A methionine on one helix of the target, a DUF1491 family protein from Hyphomicrobiales, offers a flexible, nonpolar side chain beside an exposed beta strand. The starting design, a 76-residue minibinder, pairs its second strand with that strand and lays a helix across the methionine.

Target sequence: MSTSRGLGTDFDRWLGKLFRKGPFTVLIVLVKITEPKVEPLRSTFVHVVGSEIDWGDIVLMLRGAGVSWDGAAFFPTRDEAGGLVPDELARQRLRELEGALREDRLVLNKGAFFDVWGRNLEVREA

Starting binder sequence: MRARLYSKSGREVLSVGFEDDDDEPTDQPFRLSDGSERSARLAWRDYVDLPSELRSRGFAVLRIDGEEVVVSLVRR

In silico complex, binder last:
């Protein structure tokens, strides 16, 4: 089922394209943006198991992190069969992502990066 | 441990992963039906589960301003 409203954010379009291949795991990093600085705040992983979800649902879920964030970066990951990644492996990949981000904030551009309204963002060199 | 988010049709759409260690509760704002805004202390996983808990059980217990408050679904 496509979006129920016929409208969509950049995030909604991105998610719809990815879900065409079925359920997947996604690593999420929340950031604070104080130009030119981008600071990772918290991270998690989720399994996207249904298509009836939009940016608003994601924002509601992310509010639970208890931090004020300006952007969210999404890094899809799939197992060898193209499906969900087991939780232990997802945690390992998240830790690896966190390490990469500490060394180079441009890694955010390797994922799908969105502002609080679900619009595409890009990290640039100053 | 996981928290689950469900669509309006009742199908699971997200399963959110957390560490098994403590995720310290944070203050989460809620807008009540009278328009006032209150805060409840919730761990992230409990926050994510709250909509489905209200839907399935009809109530949940939140800690608001240091007191336990029973909240329930109301007529829309």
């Amino acid at each position: 089922m496509s979006t129920s409203r016929g409208l969509g954010t950049d995030f909604d379009r991105w998610l719809g394209k990815l879900f065409r291949k079925g359920p997947f795991t996604v690593l999420i990093v929340l950031v604070k943006i104080t130009e030119p600085k981008v600071e990772p705040l918290r991270s998690t992983f989720v399994h996207v198991v249904g298509s009836e979800i939009d940016w608003g649902d994601i924002v509601l879920m992310l509010r639970g992190a208890g931090v004020s964030w300006d952007g969210a970066a999404f890094f899809p990951t799939r197992d060898e069969a193209g499906g969900l990644v087991p939780d232990e492996l997802a945690r390992q990949r998240l830790r690896e992502l966190e390490g990469a981000l500490r060394e180079d904030r441009l890694v955010l551009n390797k994922g799908a990066f969105f502002d609080v309204w679900g619009r595409n963002l890009e990290v640039r060199e100053a | 441990m996981r928290a689950r988010l469900y669509s309006k049709s009742g199908r699971e759409v997200l399963s959110v992963g957390f560490e098994d260690d403590d995720d310290e509760p944070t203050d989460q704002p809620f807008r009540l039906s009278d328009g006032s805004e209150r805060s409840a202390r919730l761990a992230w996983r409990d926050y994510v589960d709250l909509p489905s808990e209200l839907r399935s059980r009809g109530f949940a217990v939140l800690r608001i301003d240091g007191e336990e408050v029973v909240v329930s679904l109301v007529r829309r």

All structures and outcomes here are computed, not measured, and real binding may differ. Each candidate is made from the best design so far, initially the starting design, and is compared with it. Mutations are always in the binder.

The first candidate changes Arg2 to Met, Val13 to Leu, Gln28 to Arg and Val48 to Met, and is a poorer predicted binder. Arg2 originally hydrogen-bonds to target His47 and forms a salt bridge with target Asp87, which uncharged methionine cannot supply. Val13 pairs with the target strand, Gln28 bonds to the backbone of target Gly64, and Val48 touches target Met61. The variant has no reliable placement, and the mutations' effects cannot be separated.

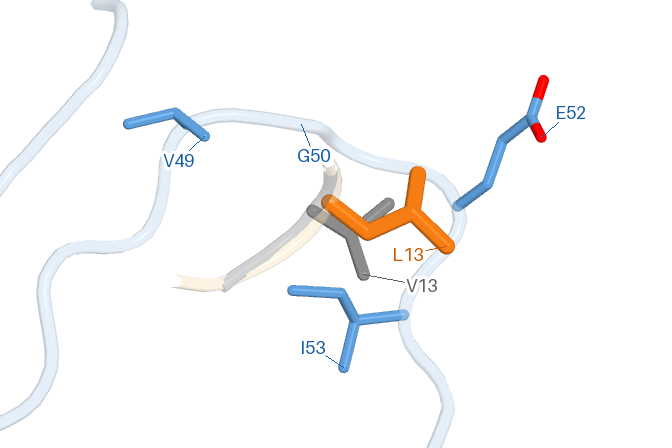
Val13 to Leu beside target Val49, Gly50, Glu52 and Ile53, with the old side chain gray, the new one orange and target residues blue. These views use one predicted model apiece and draw its polar contacts as dashes; a bond that most other predictions lack is treated as absent in the text.

Changing Met1 to Gln alone lowers predicted affinity. Met1, at the start of the first strand, only grazes target Arg91, and the new complex is uncertain, so the contacts do not explain this result.

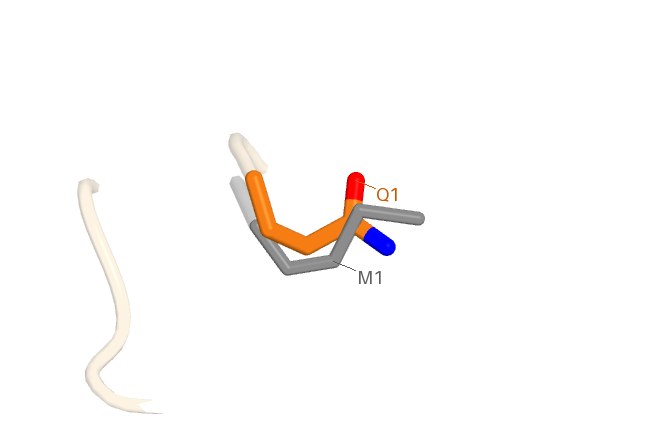
Met1 to Gln, with no target residue near enough to draw.

Val48 to Trp, in the binder's helix, is predicted to be damaging. Valine rests against target Met61. Tryptophan is also hydrophobic but much larger, so crowding is a plausible cause, though there is no dependable structure to confirm it.

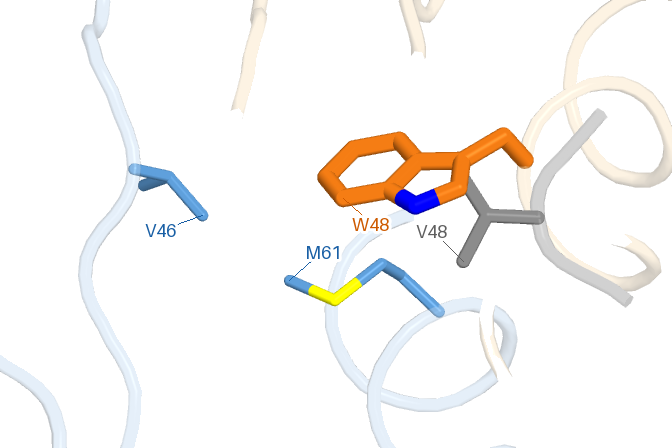
Val48 to Trp near target Val46 and Met61.

With Arg2 to Glu and Asp23 to Asn, the candidate is inferior by the score. Both original residues form salt bridges, Arg2 with target Asp87 and Asp23 with target Arg42. One mutation reverses a charge and the other removes one, which probably costs attraction, although the new contacts are unresolved.

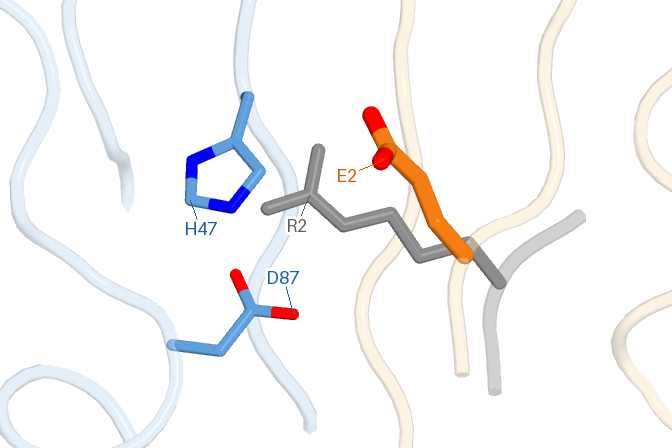
Arg2 to Glu with target His47 and Asp87.

Leu5 to Tyr, Ser7 to Pro, Glu12 to Asp and Phe18 to Ser together give a poorer predicted binder. Beforehand, Leu5 scarcely reaches target Asp57, Ser7 hydrogen-bonds to target Glu52, Glu12 leans on target Val49, and the Phe18 backbone bonds to target Arg91. Proline lacks serine's hydroxyl and restricts the loop, which may matter, but the variant's placement is unclear and no mutation is isolated.

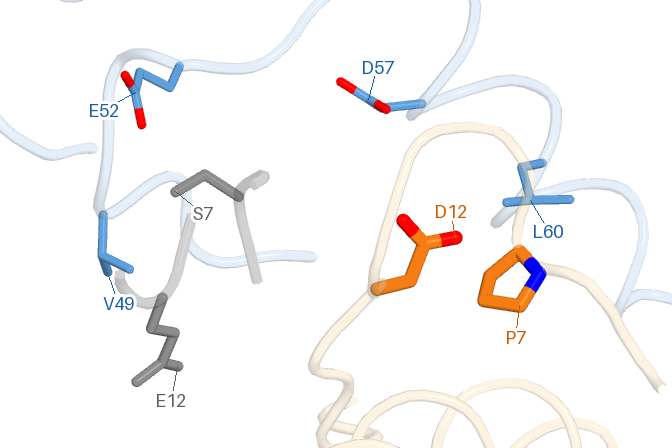
Glu12 to Asp and Ser7 to Pro, overlaid on the earlier design's pose, with target Val49, Glu52, Asp57 and Leu60.

The next candidate combines Arg2 to Lys, Gly17 to Val, Glu19 to Asp and Trp44 to Tyr, and its predicted affinity is lower. Trp44 normally spreads over target Arg42, Thr44, Met61, Leu62, Gly64 and Ala65, and hydrogen-bonds to the Met61 backbone. Tyrosine may fill that space less well, while valine may crowd the pairing of Gly17 with target Phe45. Positions 2 and 19 keep their charges. No trustworthy pose is available to test these ideas.

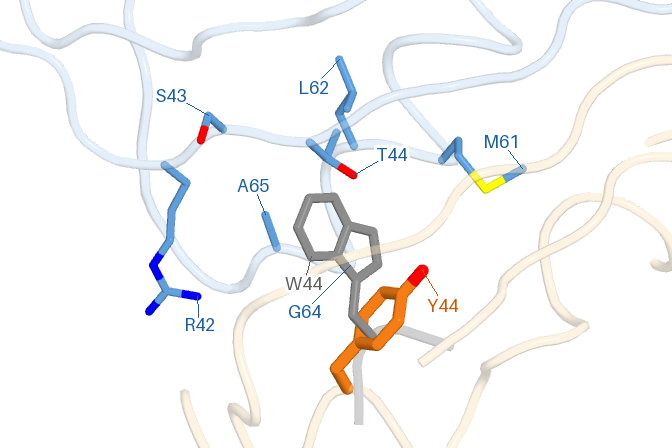
Trp44 to Tyr among target Arg42, Thr44, Met61, Leu62, Gly64 and Ala65.

On its own, Glu19 to Tyr is inferior by the score. This loop glutamate forms salt bridges with target Arg91 and Arg95. Where the tyrosine would sit is uncertain, but a neutral ring cannot replace those bridges, suggesting that the position needs a negative charge.

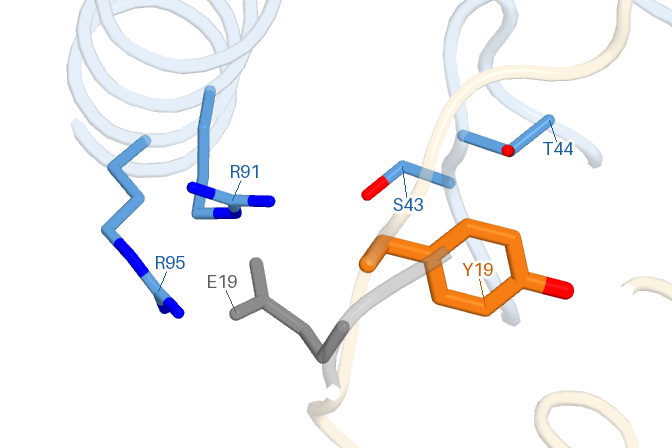
Glu19 to Tyr near target Ser43, Thr44, Arg91 and Arg95.

The set of Gly17 to Ala, Glu19 to Asp, Thr26 to Ser and Tyr47 to Leu is predicted to be damaging. Alanine adds a methyl group where the Gly17 backbone bonds to target Thr44 and Phe45, and aspartate shortens the acid facing the target's arginines. The others trim side chains that touch the target, Thr26 at Gly66 and Tyr47 at Arg63 and Gly64. With the complex poorly defined, any could contribute.

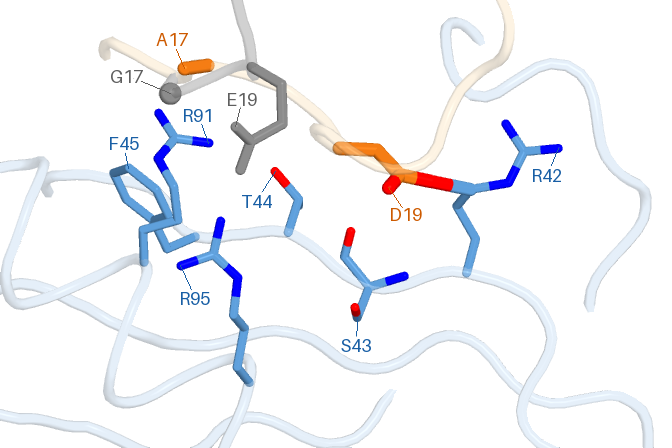
Gly17 to Ala and Glu19 to Asp with target Thr44, Phe45, Arg91 and Arg95.

Mutating Ser7 to Arg, Val13 to Lys, Thr26 to Tyr and Trp44 to Val yields lower predicted affinity. Valine has neither the broad ring of Trp44 nor its side-chain hydrogen-bond donor, a likely cost. Long, charged side chains also replace compact ones beside target Glu52, and a ring replaces the threonine at target Gly66. The binder cannot be placed with confidence, so the cause stays open.

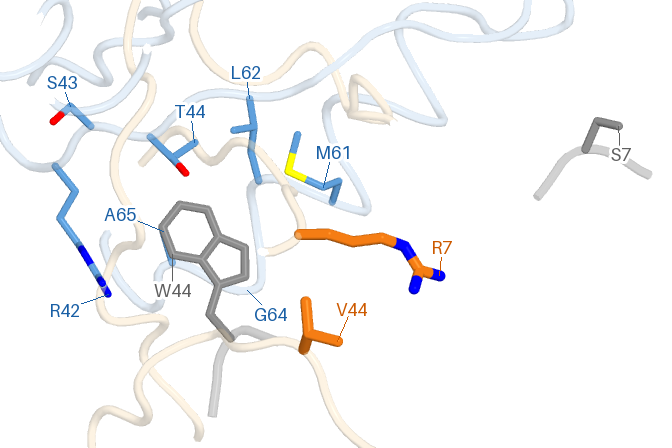
Trp44 to Val and Ser7 to Arg, overlaid on the earlier design's pose, with target residues including Arg42, Thr44, Met61 and Ala65.

Another candidate carries Leu5 to Tyr, Lys8 to Arg, Glu19 to Asp and Gln28 to Tyr, and is a better predicted binder. Tyr5 reaches further than leucine, settling against target Asp57 and Met61. Asp19 keeps the bridges to target Arg91 and Arg95, Tyr28 keeps the bond to target Gly64 while adding packing there, and Arg8 has no lasting target contact. Target Met61 now meets binder Leu14 instead of Val48. The reach of Tyr5 may help, but credit belongs to the group, and all four mutations are carried forward.

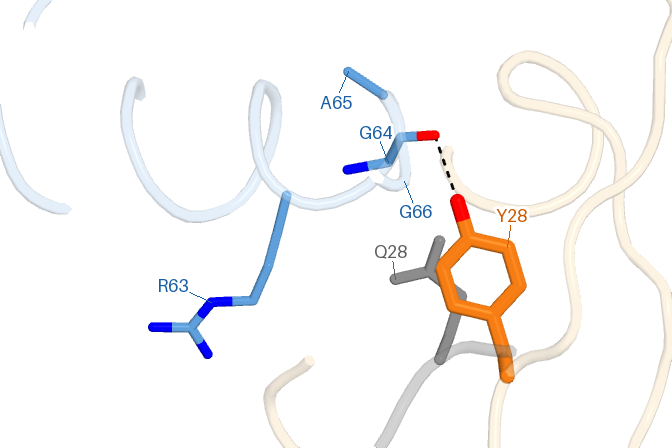
Gln28 to Tyr beside target Arg63, Gly64, Ala65 and Gly66.

Ser15 to Thr with Pro51 to Ala is predicted to be advantageous. Thr15 preserves serine's backbone pairing and packing with target His47. Ala51 touches target Leu60, whereas proline had no steady partner. Binder Arg55 gains a salt bridge to target Asp54 and contact with Asp57, and Val48 returns to target Met61. In exchange, Tyr5 and Leu14 leave that methionine, and Arg2 loses its bond to target His47. Proline disrupts helices, so its removal may seat this one better, though neither mutation is tested alone. Both are kept.

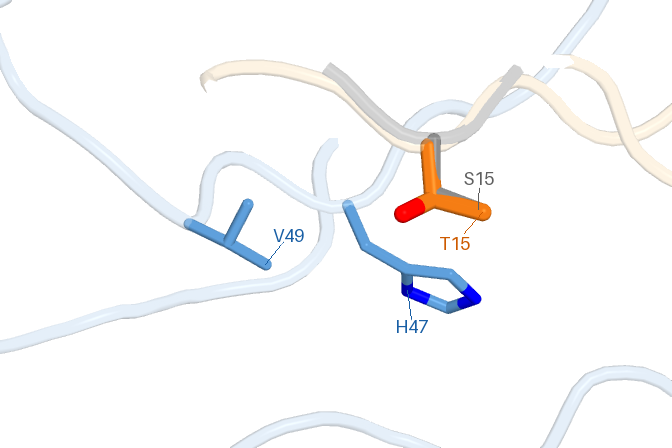
Ser15 to Thr with target His47 and Val49.

After Tyr5 to Asn and Ala51 to Trp, predicted affinity is far lower. In the best design so far, Tyr5 lies against target Asp57 and hydrogen-bonds to it, while Ala51 meets target Leu60. Asparagine may be too short and tryptophan too bulky for these places along the target helix, but no reliable arrangement emerges.

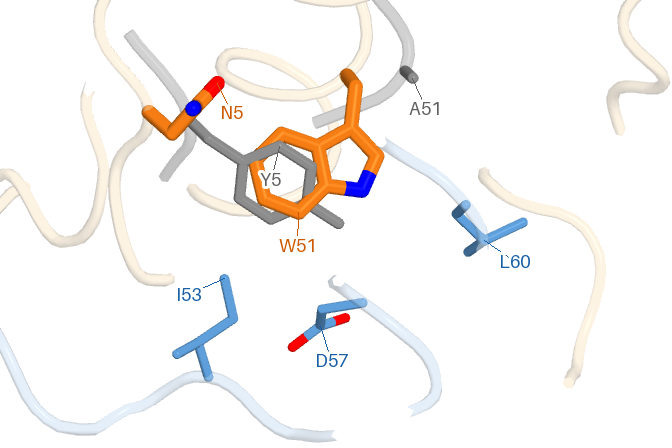
Ala51 to Trp and Tyr5 to Asn near target Ile53, Asp57 and Leu60.

Pairing Thr15 to Ser with Tyr47 to Leu gives a much poorer predicted binder. Ser15 retains the contacts with target His47. Leu47 still touches target Gly64 but loses tyrosine's packing on Arg63 and its hydrogen bond to the Leu60 backbone. Binder Gly17 also loses its bonds to target Thr44 and Phe45, while Arg2 and Tyr28 gain bonds to target His47 and Arg63, respectively. The contacts point toward position 47, without excluding position 15.

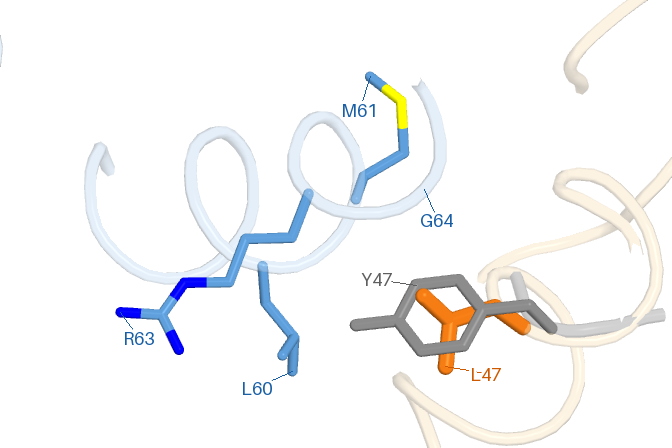
Tyr47 to Leu against target Leu60, Met61, Arg63 and Gly64.

A candidate with Ser9 to Asn, Glu12 to Val, Thr15 to His and Arg55 to Gln is far inferior by the score. Arg55 forms salt bridges with target Asp54 and Asp57, which neutral glutamine cannot make. The other mutations alter the partners of target Glu52, Val49 and His47. Lost charge pairing is one reasonable explanation, but the new interface is too uncertain to read.

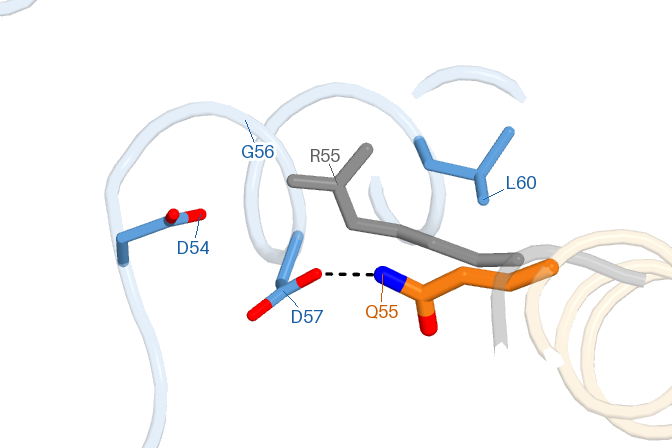
Arg55 to Gln with target Asp54, Gly56, Asp57 and Leu60.

Val13 to Leu and Val48 to Leu are together predicted to be damaging. Both leucines keep the valines' contacts, around target Gly50 and at target Met61. Gains elsewhere include a salt bridge from binder Arg11 to target Glu52, but that glutamate loses its packing with Ser7 and its bond to Ser9, and binder Gly17 loses its bond to target Thr44. The extra bulk may shift the binder enough to disturb distant contacts.

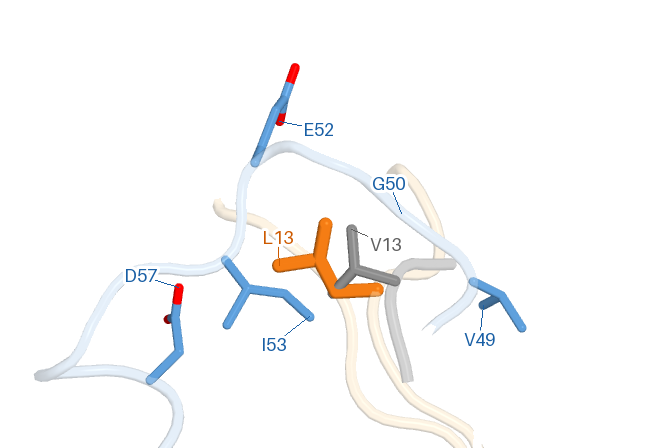
Val13 to Leu among target Val49, Gly50, Glu52, Ile53 and Asp57.

Changing Tyr28 to Gln, the starting residue, makes predicted affinity much higher. Glutamine gives up the ring's contacts with target Gly64 and hydrogen-bonds to the backbone of target Arg63. Binder Leu14 gains packing with target Val46, as does Thr26 with target Gly66, while Tyr47 trades its bond to target Leu60 for packing. A slimmer, flexible side chain may let its neighbours settle more closely. The mutation is kept, and it shows that one member of a successful group need not itself be helpful.

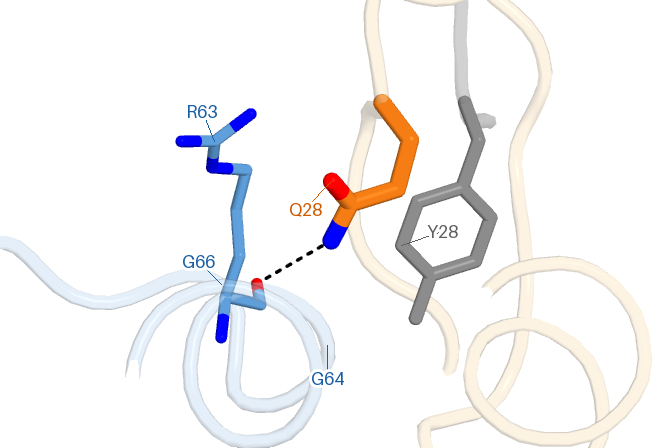
Tyr28 to Gln beside target Arg63, Gly64 and Gly66.

This candidate is the best overall, a far better predicted binder than the start, with a confidently modelled interface. It retains Leu5 to Tyr, Lys8 to Arg, Ser15 to Thr, Glu19 to Asp and Pro51 to Ala.

Final binder sequence: MRARYYSRSGREVLTVGFDDDDDEPTDQPFRLSDGSERSARLAWRDYVDLASELRSRGFAVLRIDGEEVVVSLVRR

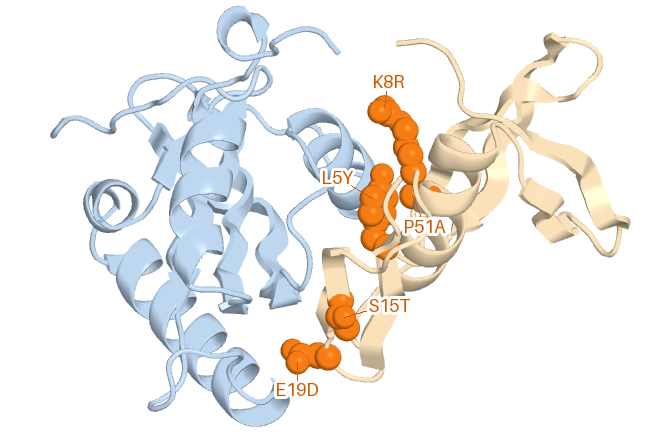
The final complex, with the target pale blue, the binder pale orange and side chains that differ from the start as orange spheres.

For this target, the predictions favor a binder strand that pairs backbone to backbone through Val13, Thr15 and Gly17, with nonpolar Leu14 and Val16 against target Val46 and Met61. Along the target helix, they favor aromatic side chains at binder positions 5, 44 and 47, small nonpolar ones at 48 and 51, and glutamine over tyrosine at 28. Around this core, Ser7 and Ser9 offer hydroxyls to target Glu52, and charges are complementary: Arg2 for target Asp87, an acid at 19 for target Arg91 and Arg95, and Arg55 for target Asp54 and Asp57.

Single mutations argue against tryptophan at binder position 48, tyrosine at 19 and, for unclear reasons, glutamine at 1. Grouped mutations suggest, less firmly, avoiding extra bulk at 13, 17 and 51, smaller replacements for the aromatic residues, and loss of the paired charges.